Minibinder changes against a DjlA N-terminal domain-containing protein

The target is a co-chaperone DjlA N-terminal domain-containing protein from Rhodospirillales.

Target sequence: MLRKLMTFFQPDESGAASRPGNTLHLAAAGLLVEAATADDSYGATERATIATLCRERFGLSAAEAEELVAEAEEQAKDTNELYGFTRTVREQMPPEERVQIIEMLWELVYADGTLHDYEANLLRRICGLIYVPDRDSGAARKRAMAKLGLADA

Starting binder: SSALRERAARLLEAIAADPRARRAFGPDAAGFDFGEAEDEEDEDYEIAFDDDDLAFYARNLGRFTERDLEFNYARLLRFYRRVQRRQ

This is the structural model for those sequences.
Amino acid sequence: MLRKLMTFFQPDESGAASRPGNTLHLAAAGLLVEAATADDSYGATERATIATLCRERFGLSAAEAEELVAEAEEQAKDTNELYGFTRTVREQMPPEERVQIIEMLWELVYADGTLHDYEANLLRRICGLIYVPDRDSGAARKRAMAKLGLADA
Amino acid sequence: SSALRERAARLLEAIAADPRARRAFGPDAAGFDFGEAEDEEDEDYEIAFDDDDLAFYARNLGRFTERDLEFNYARLLRFYRRVQRRQ
């Protein structure tokens, strides 16, 4: 959790006007929205979870996170494929930050305490698109489960 | 390269044709052993390959860059080697 691992998750602006730094946040939020909509059960609970993850991991205010999620939802309507969001992440993030996005995805899919097959398979596909090795995804899953209180120590 | 893309396509066909890789999992059998490995290889989780996975890779092989192919072919090959060893 050193400075190298925090580069993406450091707040990159103090004001509301910066858009270039938010492109990476938007791609990450877009992946979270895609994962949450995969089973057609996307609702207020999933949306609130995504907003909380964005606040915590991106250092955003509640208003900033709400605006980010709303923009991610709008862009996700225009793509049913993961290419745009994953391309941005793959091309612009260092590997350690890409692993952090996978960890956020694991937190999202475990939010109700249960992992479903379609969620696990979607994460496999996302990892392949953003070059996260399966070993790193498995470690990220364990960290996410521990944070959510789901791991049996 | 087109050679790596062609090898990846053949691997996907082999996976699709092998019932060991595509064996259906019920709720109990679909329990993913995330973070558990039965041998000394560092594999922290594994899930069965389903029709959505096959469709995804088949649809996207033509779009994959060379780096996409190198990464994903290696992952698929590791997966299928484990399947072949599990009887």
């Amino acid at each position: 959790m050193l400075r190298k691992l925090m580069t993406f998750f450091q707040p990159d602006e103090s004001g509301a006007a910066s858009r270039p730094g938010n492109t990476l946040h938007l791609a990450a939020a877009g992946l979270l929205v895609e994962a949450a909509t995969a089973d057609d059960s996307y609702g207020a609970t999933e949306r609130a979870t995504i907003a909380t993850l964005c606040r915590e991991r991106f250092g955003l205010s509640a208003a900033e996170a709400e605006e980010l999620v709303a923009e991610a939802e709008e862009q996700a309507k225009d793509t049913n494929e993961l290419y745009g969001f994953t391309r941005t992440v793959r091309e612009q993030m260092p590997p350690e930050e890409r692993v952090q996005i996978i960890e956020m995805l694991w937190e999202l899919v475990y939010a109700d305490g249960t992992l479903h097959d379609y969620e696990a398979n979607l994460l496999r596909r996302i990892c392949g698109l953003i070059y996260v090795p399966d070993r790193d995804s498995g470690a990220a899953r364990k960290r996410a489960m521990a944070k959510l209180g789901l791991a049996d120590a | 390269s087109s050679a790596l893309r062609e090898r990846a396509a053949r691997l996907l066909e082999a996976i699709a044709a092998d019932p060991r890789a595509r064996r259906a999992f019920g709720p109990d059998a679909a329990g993913f052993d995330f973070g558990e490995a039965e041998d000394e290889e560092d594999e922290d989780y594994e899930i069965a390959f389903d029709d959505d996975d096959l469709a995804f890779y088949a649809r996207n092989l033509g779009r994959f860059t060379e780096r996409d192919l190198e990464f994903n072919y290696a992952r698929l090959l590791r997966f299928y080697r484990r399947v072949q060893r599990r009887q």

All structures and binding effects here are computed predictions, with no experimental measurements behind them.

Once the binder carries F34Y/F71L, binding is expected to decrease relative to the starting design. The binder's loop residue Phe34 rests against target Trp106 and Arg141, while Phe71, in helix 3, covers target Gly128, Tyr131, Val132 and Pro133. The mutant cannot be placed reliably, so either the added hydroxyl or the lost ring could be responsible.

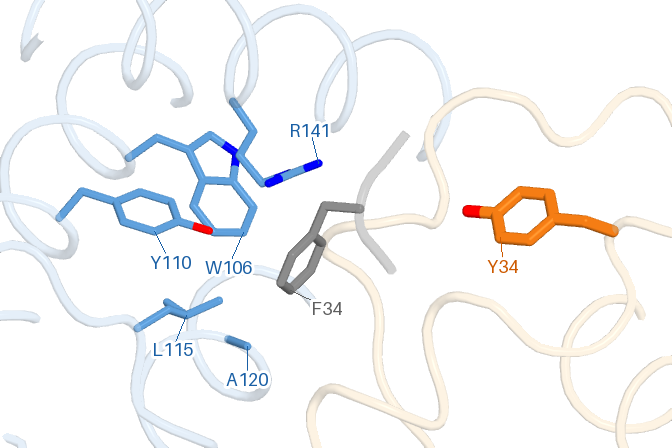
F34Y laid onto the earlier pose near target Trp106 and Arg141, with the old side chain gray, the new one orange and target residues blue. Here and below, any dashes link polar atoms that lie close in one sampled model; only those that persist from model to model count as bonds in the text.

The binder with F64R/T65Y is predicted to be a much weaker hit than the working design, still the starting sequence. In the loop before helix 3, Phe64 only grazes target Tyr83 and Leu129, and Thr65 grazes target Tyr131. Such light contacts do not explain the drop, and no dependable complex emerges.

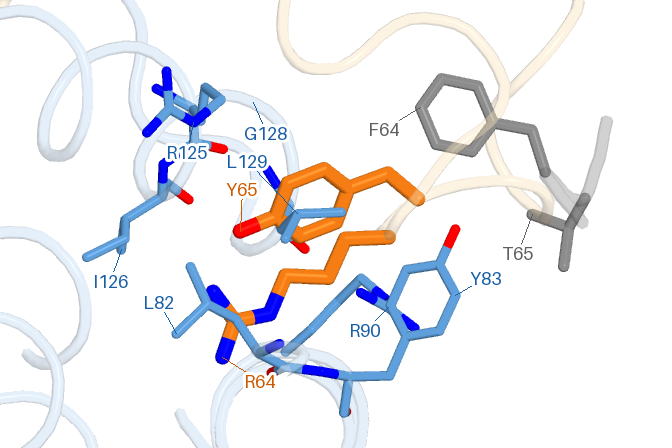
F64R/T65Y laid onto the earlier pose, with target Tyr83, Arg90 and Leu129.

Against the working design, D53G/F64L/R75K loses on predicted affinity. The binder's Asp53, in helix 2, forms salt bridges with target Arg124 and Arg125. Its Arg75, in helix 3, pairs with target Asp134 and hydrogen-bonds to the Arg124 backbone. Glycine removes the acid, and lysine may not bridge as arginine does, but the mutant's placement is uncertain and Leu64 may also contribute.

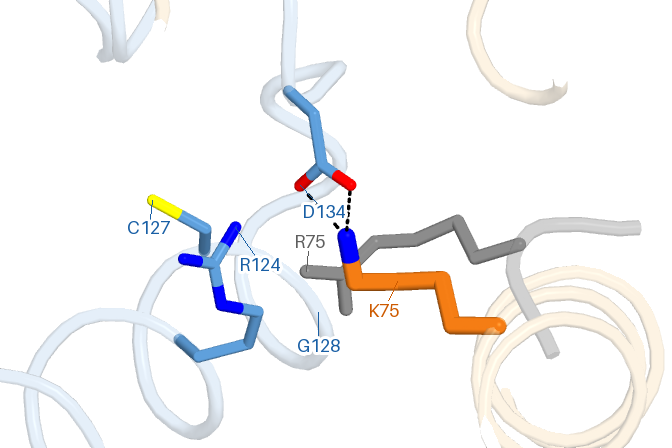
R75K beside target Arg124 and Asp134.

What I47D/D68E does to modelled binding is reduce it sharply. The binder's loop residue Ile47 lies against target Ala120, Asn121 and Arg124. Its Asp68, in helix 3, pairs with target Arg90 and hydrogen-bonds to Tyr131. No reliable pose results; plausibly the loop misses its hydrophobic side chain, or the longer acid fits poorly.

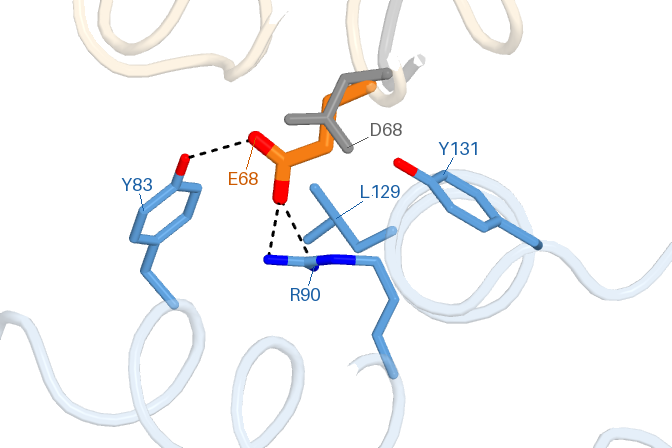
D68E with target Arg90 and Tyr131.

As a result of D53S/F71D, predicted affinity is lost. Serine cannot form the salt bridges of the binder's Asp53, and aspartate puts a charge where Phe71 covers a largely nonpolar target patch. Either could hurt, and the mutant's contacts remain unresolved.

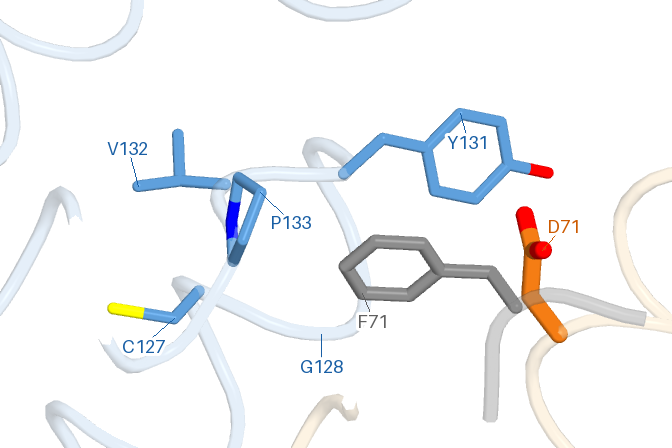
F71D with target Gly128, Tyr131, Val132 and Pro133.

With F34D/D53Y/R63Y, binding is expected to fall below that of the working design. The binder gives up the ring against target Trp106, the acid between target Arg124 and Arg125, and the helix 2 arginine lying on target Tyr83. Without a trustworthy pose, these effects cannot be separated.

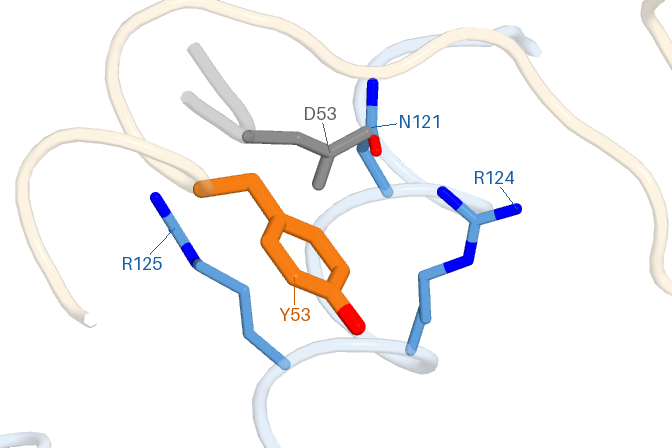
D53Y with target Asn121, Arg124 and Arg125.

The binder with F32H/F56Q/R75Y is a far weaker predicted hit. Its Phe32, in a loop, meets target Ala120, and Phe56, in helix 2, leans on target Arg125 and Leu129. Both become more polar, while Tyr75 cannot form a salt bridge with target Asp134. These are plausible costs, though the model finds no convincing arrangement.

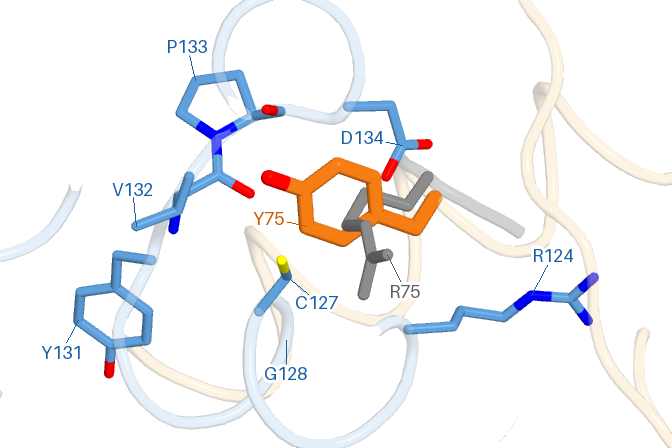
R75Y laid onto the earlier pose, with target Arg124, Gly128 and Asp134.

Against the working design, D42V/F71L loses heavily on predicted affinity. Valine removes the charge that pairs the binder's loop residue Asp42 with target Arg135, and leucine again replaces the broad face of Phe71. The complex is poorly defined. Both mutants containing F71L fare badly, but neither tests it alone.

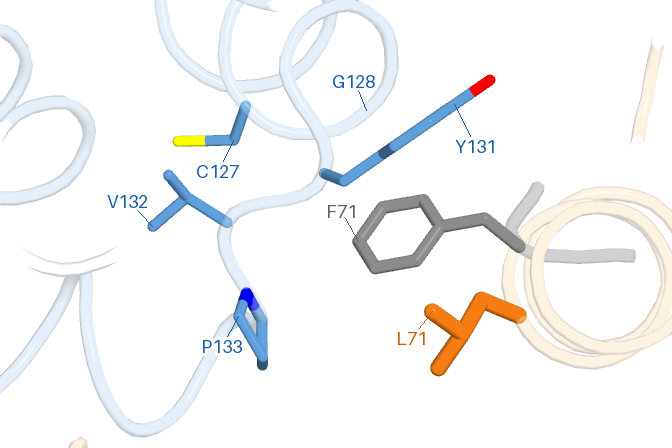
F71L with target Gly128, Tyr131 and Pro133.

What F56W/N60E/R67E does to predicted binding is improve it greatly. The binder settles differently, with Trp56 keeping the contacts to target Arg125 and Leu129 and adding a hydrogen bond to target Tyr83, something phenylalanine's ring cannot offer. Glu60, in helix 2, retains asparagine's hydrogen bond to Tyr83, and Glu67, in helix 3, stays against target Tyr131. The binder's Asp53 gains a hydrogen bond to target Asn121. A larger ring and more negative charge probably suit this arginine-rich surface, although no single change can take the credit. All three are carried into the working design.

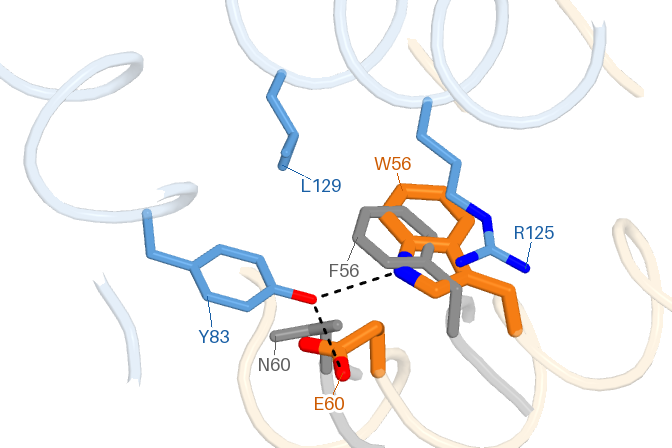
F56W and N60E with target Tyr83, Arg125 and Leu129.

As a result of G31D/I47V, affinity is predicted to drop relative to this new working design. Binder loop position 31 has no lasting target contact either way. Ile47 by now only brushes target Arg124, whereas Val47 reaches target Ala120 and forms a backbone hydrogen bond with Arg124. As the binder moves, its Arg63 meets target Tyr83 but Trp56 loses its hydrogen bond there. The local gains do not explain the outcome; losing glycine's flexibility may matter.

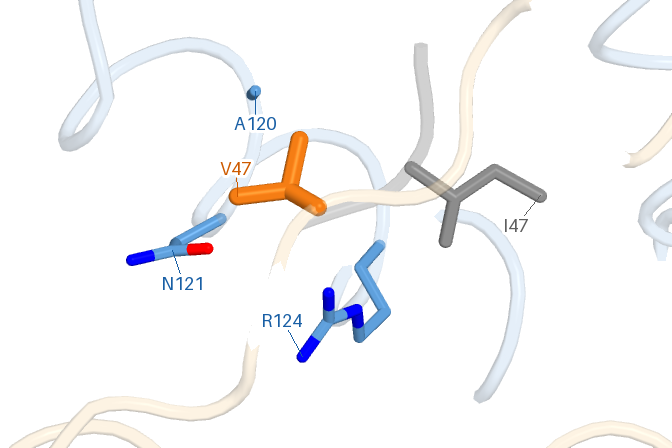
I47V with target Ala120, Asn121 and Arg124.

Once W56F/F71R is introduced, binding is expected to decrease steeply. Phe56 lacks the indole that hydrogen-bonds to target Tyr83, and Arg71 brings positive charge to the target patch from Gly128 to Pro133. No credible pose is found, and the paired changes leave the value of tryptophan alone unsettled.

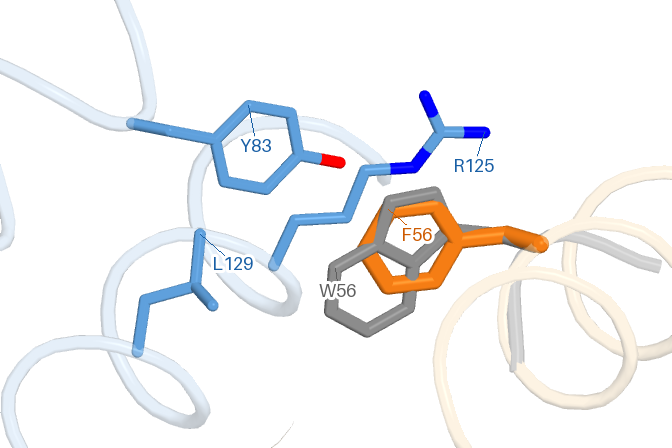
W56F laid onto the earlier pose, with target Tyr83, Arg125 and Leu129.

The binder with A48E/R59E/F71M is modelled as a much weaker hit. Glu48 keeps alanine's backbone hydrogen bond to target Arg124. In helix 2, Glu59 removes the positive charge that Arg59 holds near target Arg125, but finds no partner. In the shifted complex, Met71 touches only target Tyr131, losing Gly128, Val132 and Pro133, while the binder's Arg75 moves against Gly128. The reduced coverage at 71 is a likely cost.

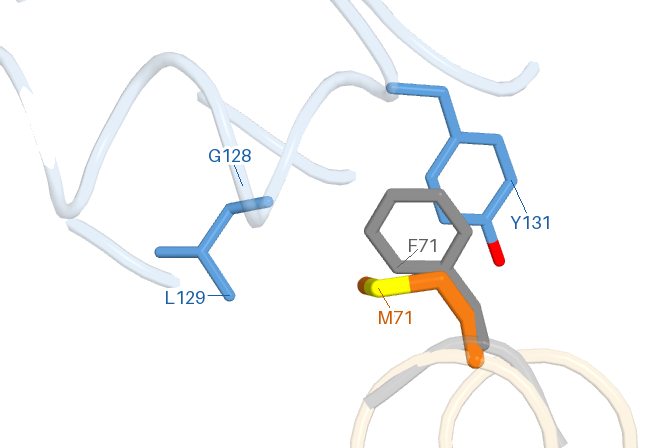
F71M with target Gly128, Leu129 and Tyr131, the earlier binder laid onto the new pose.

Against the working design, D53K/R59D/R75K loses by a wide margin on predicted affinity. Lys53 puts a positive charge where the binder's aspartate pairs with target Arg124, which probably repels. Asp59 might ease repulsion from target Arg125, while Lys75 may weaken the link to target Asp134. The mutant has no dependable placement to confirm any of this.

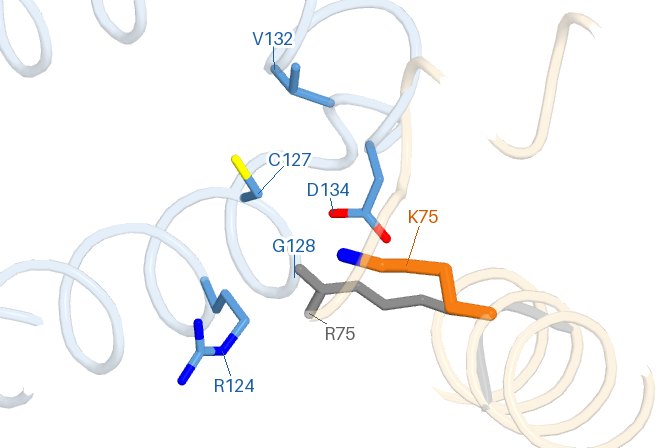
R75K laid onto the earlier pose, with target Arg124 and Asp134.

What F25Y/A48V does to computed binding is improve it. Binder loop position 25 makes no persistent target contact with either ring. Val48 only skims target Arg124, without the backbone hydrogen bond of Ala48, and the binder repositions. These contacts do not explain the gain, which may come from a reshaped loop. Both changes join the working design.

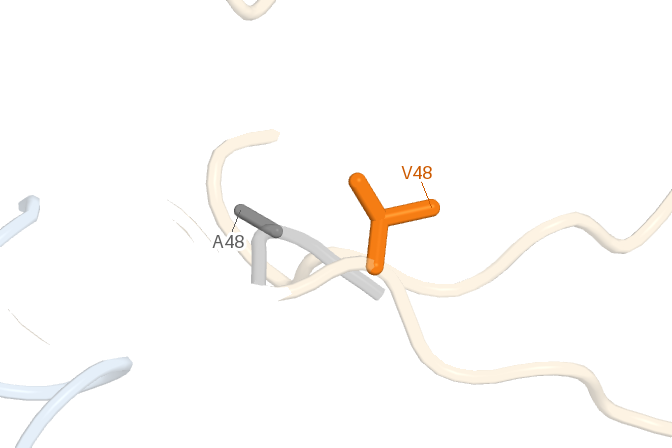
A48V, the earlier binder laid onto the new pose, with no target residue near enough to be drawn.

As a result of D44P/D53N/R59N, modelled affinity is lost relative to the updated working design. Pro44 brings a previously uninvolved binder loop position into faint contact with target Lys142, and Asn59 removes the like charge near target Arg125. Asn53 keeps the hydrogen bond to target Asn121 and still lies against Arg124, but the salt bridge is gone. This suggests that the charge at 53 matters, though the proline could also constrain the loop.

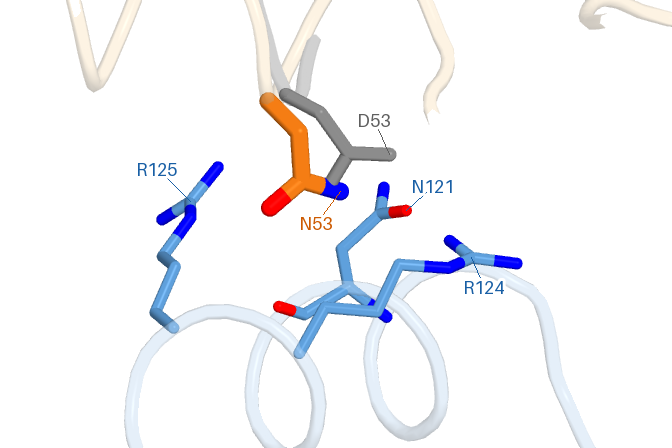
D53N with target Asn121, Arg124 and Arg125.

With E67A/D68E, binding is expected to decrease greatly. Ala67 still touches target Tyr131. Glu68 gains a salt bridge to target Arg90, which Asp68 no longer makes in the working design, and keeps the backbone hydrogen bond to Tyr131 while losing the other hydrogen bonding to that residue. The binder shifts, its Asp52 and Asp53 engaging target Arg125 and its Arg59 moving clear. However, Asp53 loses its packing against target Arg124, and Phe71 leaves target Pro133. The new salt bridges apparently do not make up for the altered fit.

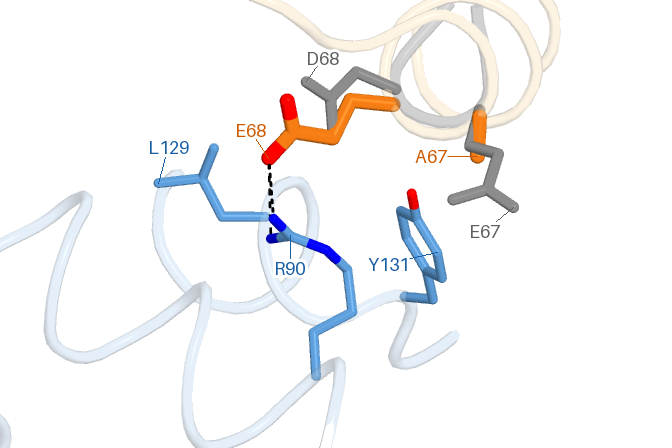
E67A and D68E with target Arg90, Leu129 and Tyr131.

The binder with E41D/I47D is a weaker predicted hit. Its loop position 41 stays out of regular contact with either acid. Ile47 now rests against target Arg124 and Asp134, and Asp47 holds neither as the binder moves. An acid this near target Asp134 may be unwelcome despite the neighboring arginine.

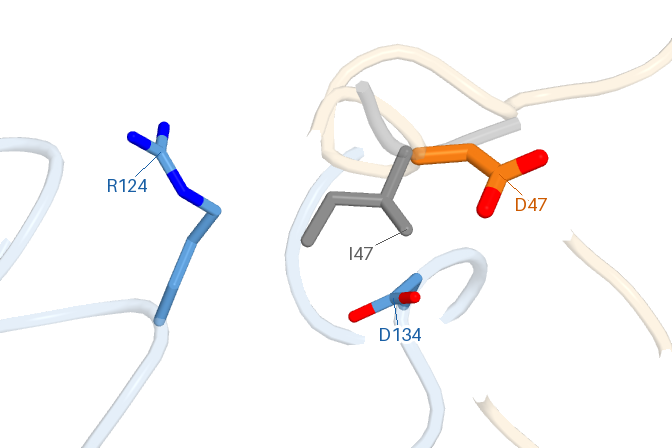
I47D with target Arg124 and Asp134.

Against the working design, A30E/E67I loses substantially on computed affinity. The binder's loop residue Ala30 makes a backbone hydrogen bond to target Arg124 and sits against Arg141; Glu30 does neither, perhaps for lack of room. Ile67 loses touch with target Tyr131. In the rearranged complex, the binder's Phe34 meets target Trp106 and its Glu36 pairs with target Lys142, but its Phe49 leaves Arg124 and its Asp53 loses the hydrogen bond to target Asn121.

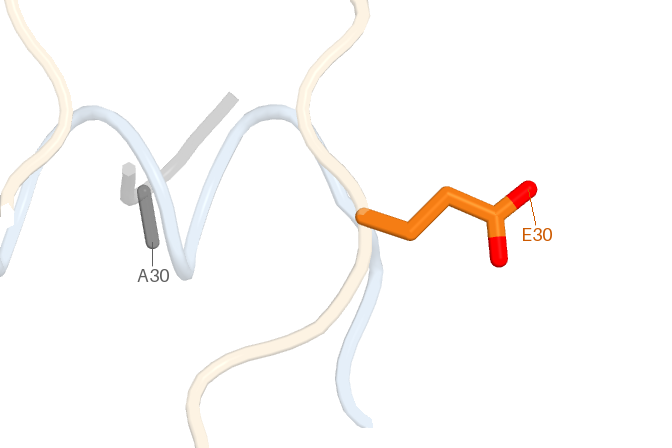
A30E, the earlier binder laid onto the new pose, with no target residue close enough to be shown.

What I47L/D53S/E60D does to predicted binding is reduce it severely. Leu47 loses target Asp134 and only brushes Arg124. Ser53 hydrogen-bonds to target Asn121 and Arg124 but cannot form a salt bridge, and the binder's Asp50 also loses its pairing with Arg124 as the complex adjusts. Asp60 keeps target Tyr83 and adds a salt bridge to Arg125, which seems too little to offset the losses around Arg124.

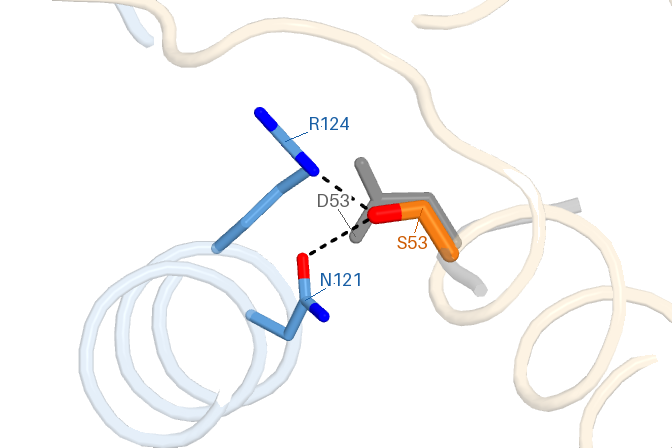
D53S with target Asn121 and Arg124.

The best design overall carries F25Y/A48V/F56W/N60E/R67E. It is predicted to bind far better than the start, with a confidently modelled interface.

Final binder: SSALRERAARLLEAIAADPRARRAYGPDAAGFDFGEAEDEEDEDYEIVFDDDDLAWYARELGRFTEEDLEFNYARLLRFYRRVQRRQ

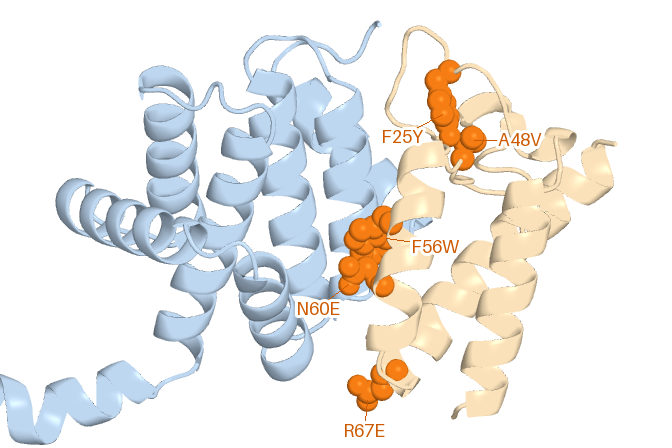
The whole final complex, with the target pale blue, the binder pale orange and side chains that differ from the start as orange spheres.

The predictions favor a binder that surrounds target Arg124. Binder Asp50 and Asp53 supply salt bridges to it and hydrogen bonds to target Asn121, Ile47 and Phe49 supply nonpolar contact, and Ala30 bonds through its backbone. Binder Arg75 links the Arg124 backbone to target Asp134.

In helix 2, they favor a large aromatic, Trp56, against target Arg125 and Leu129, and Glu60 hydrogen-bonded to target Tyr83. The hydrogen bond from Trp56 to Tyr83 is absent in the final model, so it appears dispensable. In helix 3, they favor Glu67 and the short acid Asp68 at target Tyr131, Asn72 bonded to the target Gly128 backbone, and the ring of Phe71 across Gly128, Tyr131, Val132 and Pro133. In the final binder's long loop, Phe32, Phe34 and Tyr45 together cover target Trp106 and the helix from Arg135 to Lys142, while Asp28 pairs with target Arg141.

The predictions disfavor removing the charge at binder position 53, replacing Phe71, Arg75 or Ile47, and lengthening Asp68, although every such change comes with others and none is isolated. Mutants that remove the like charge of binder Arg59 also lose overall. A new salt bridge is not enough for a predicted gain when the fit around target Arg124 or Tyr131 suffers.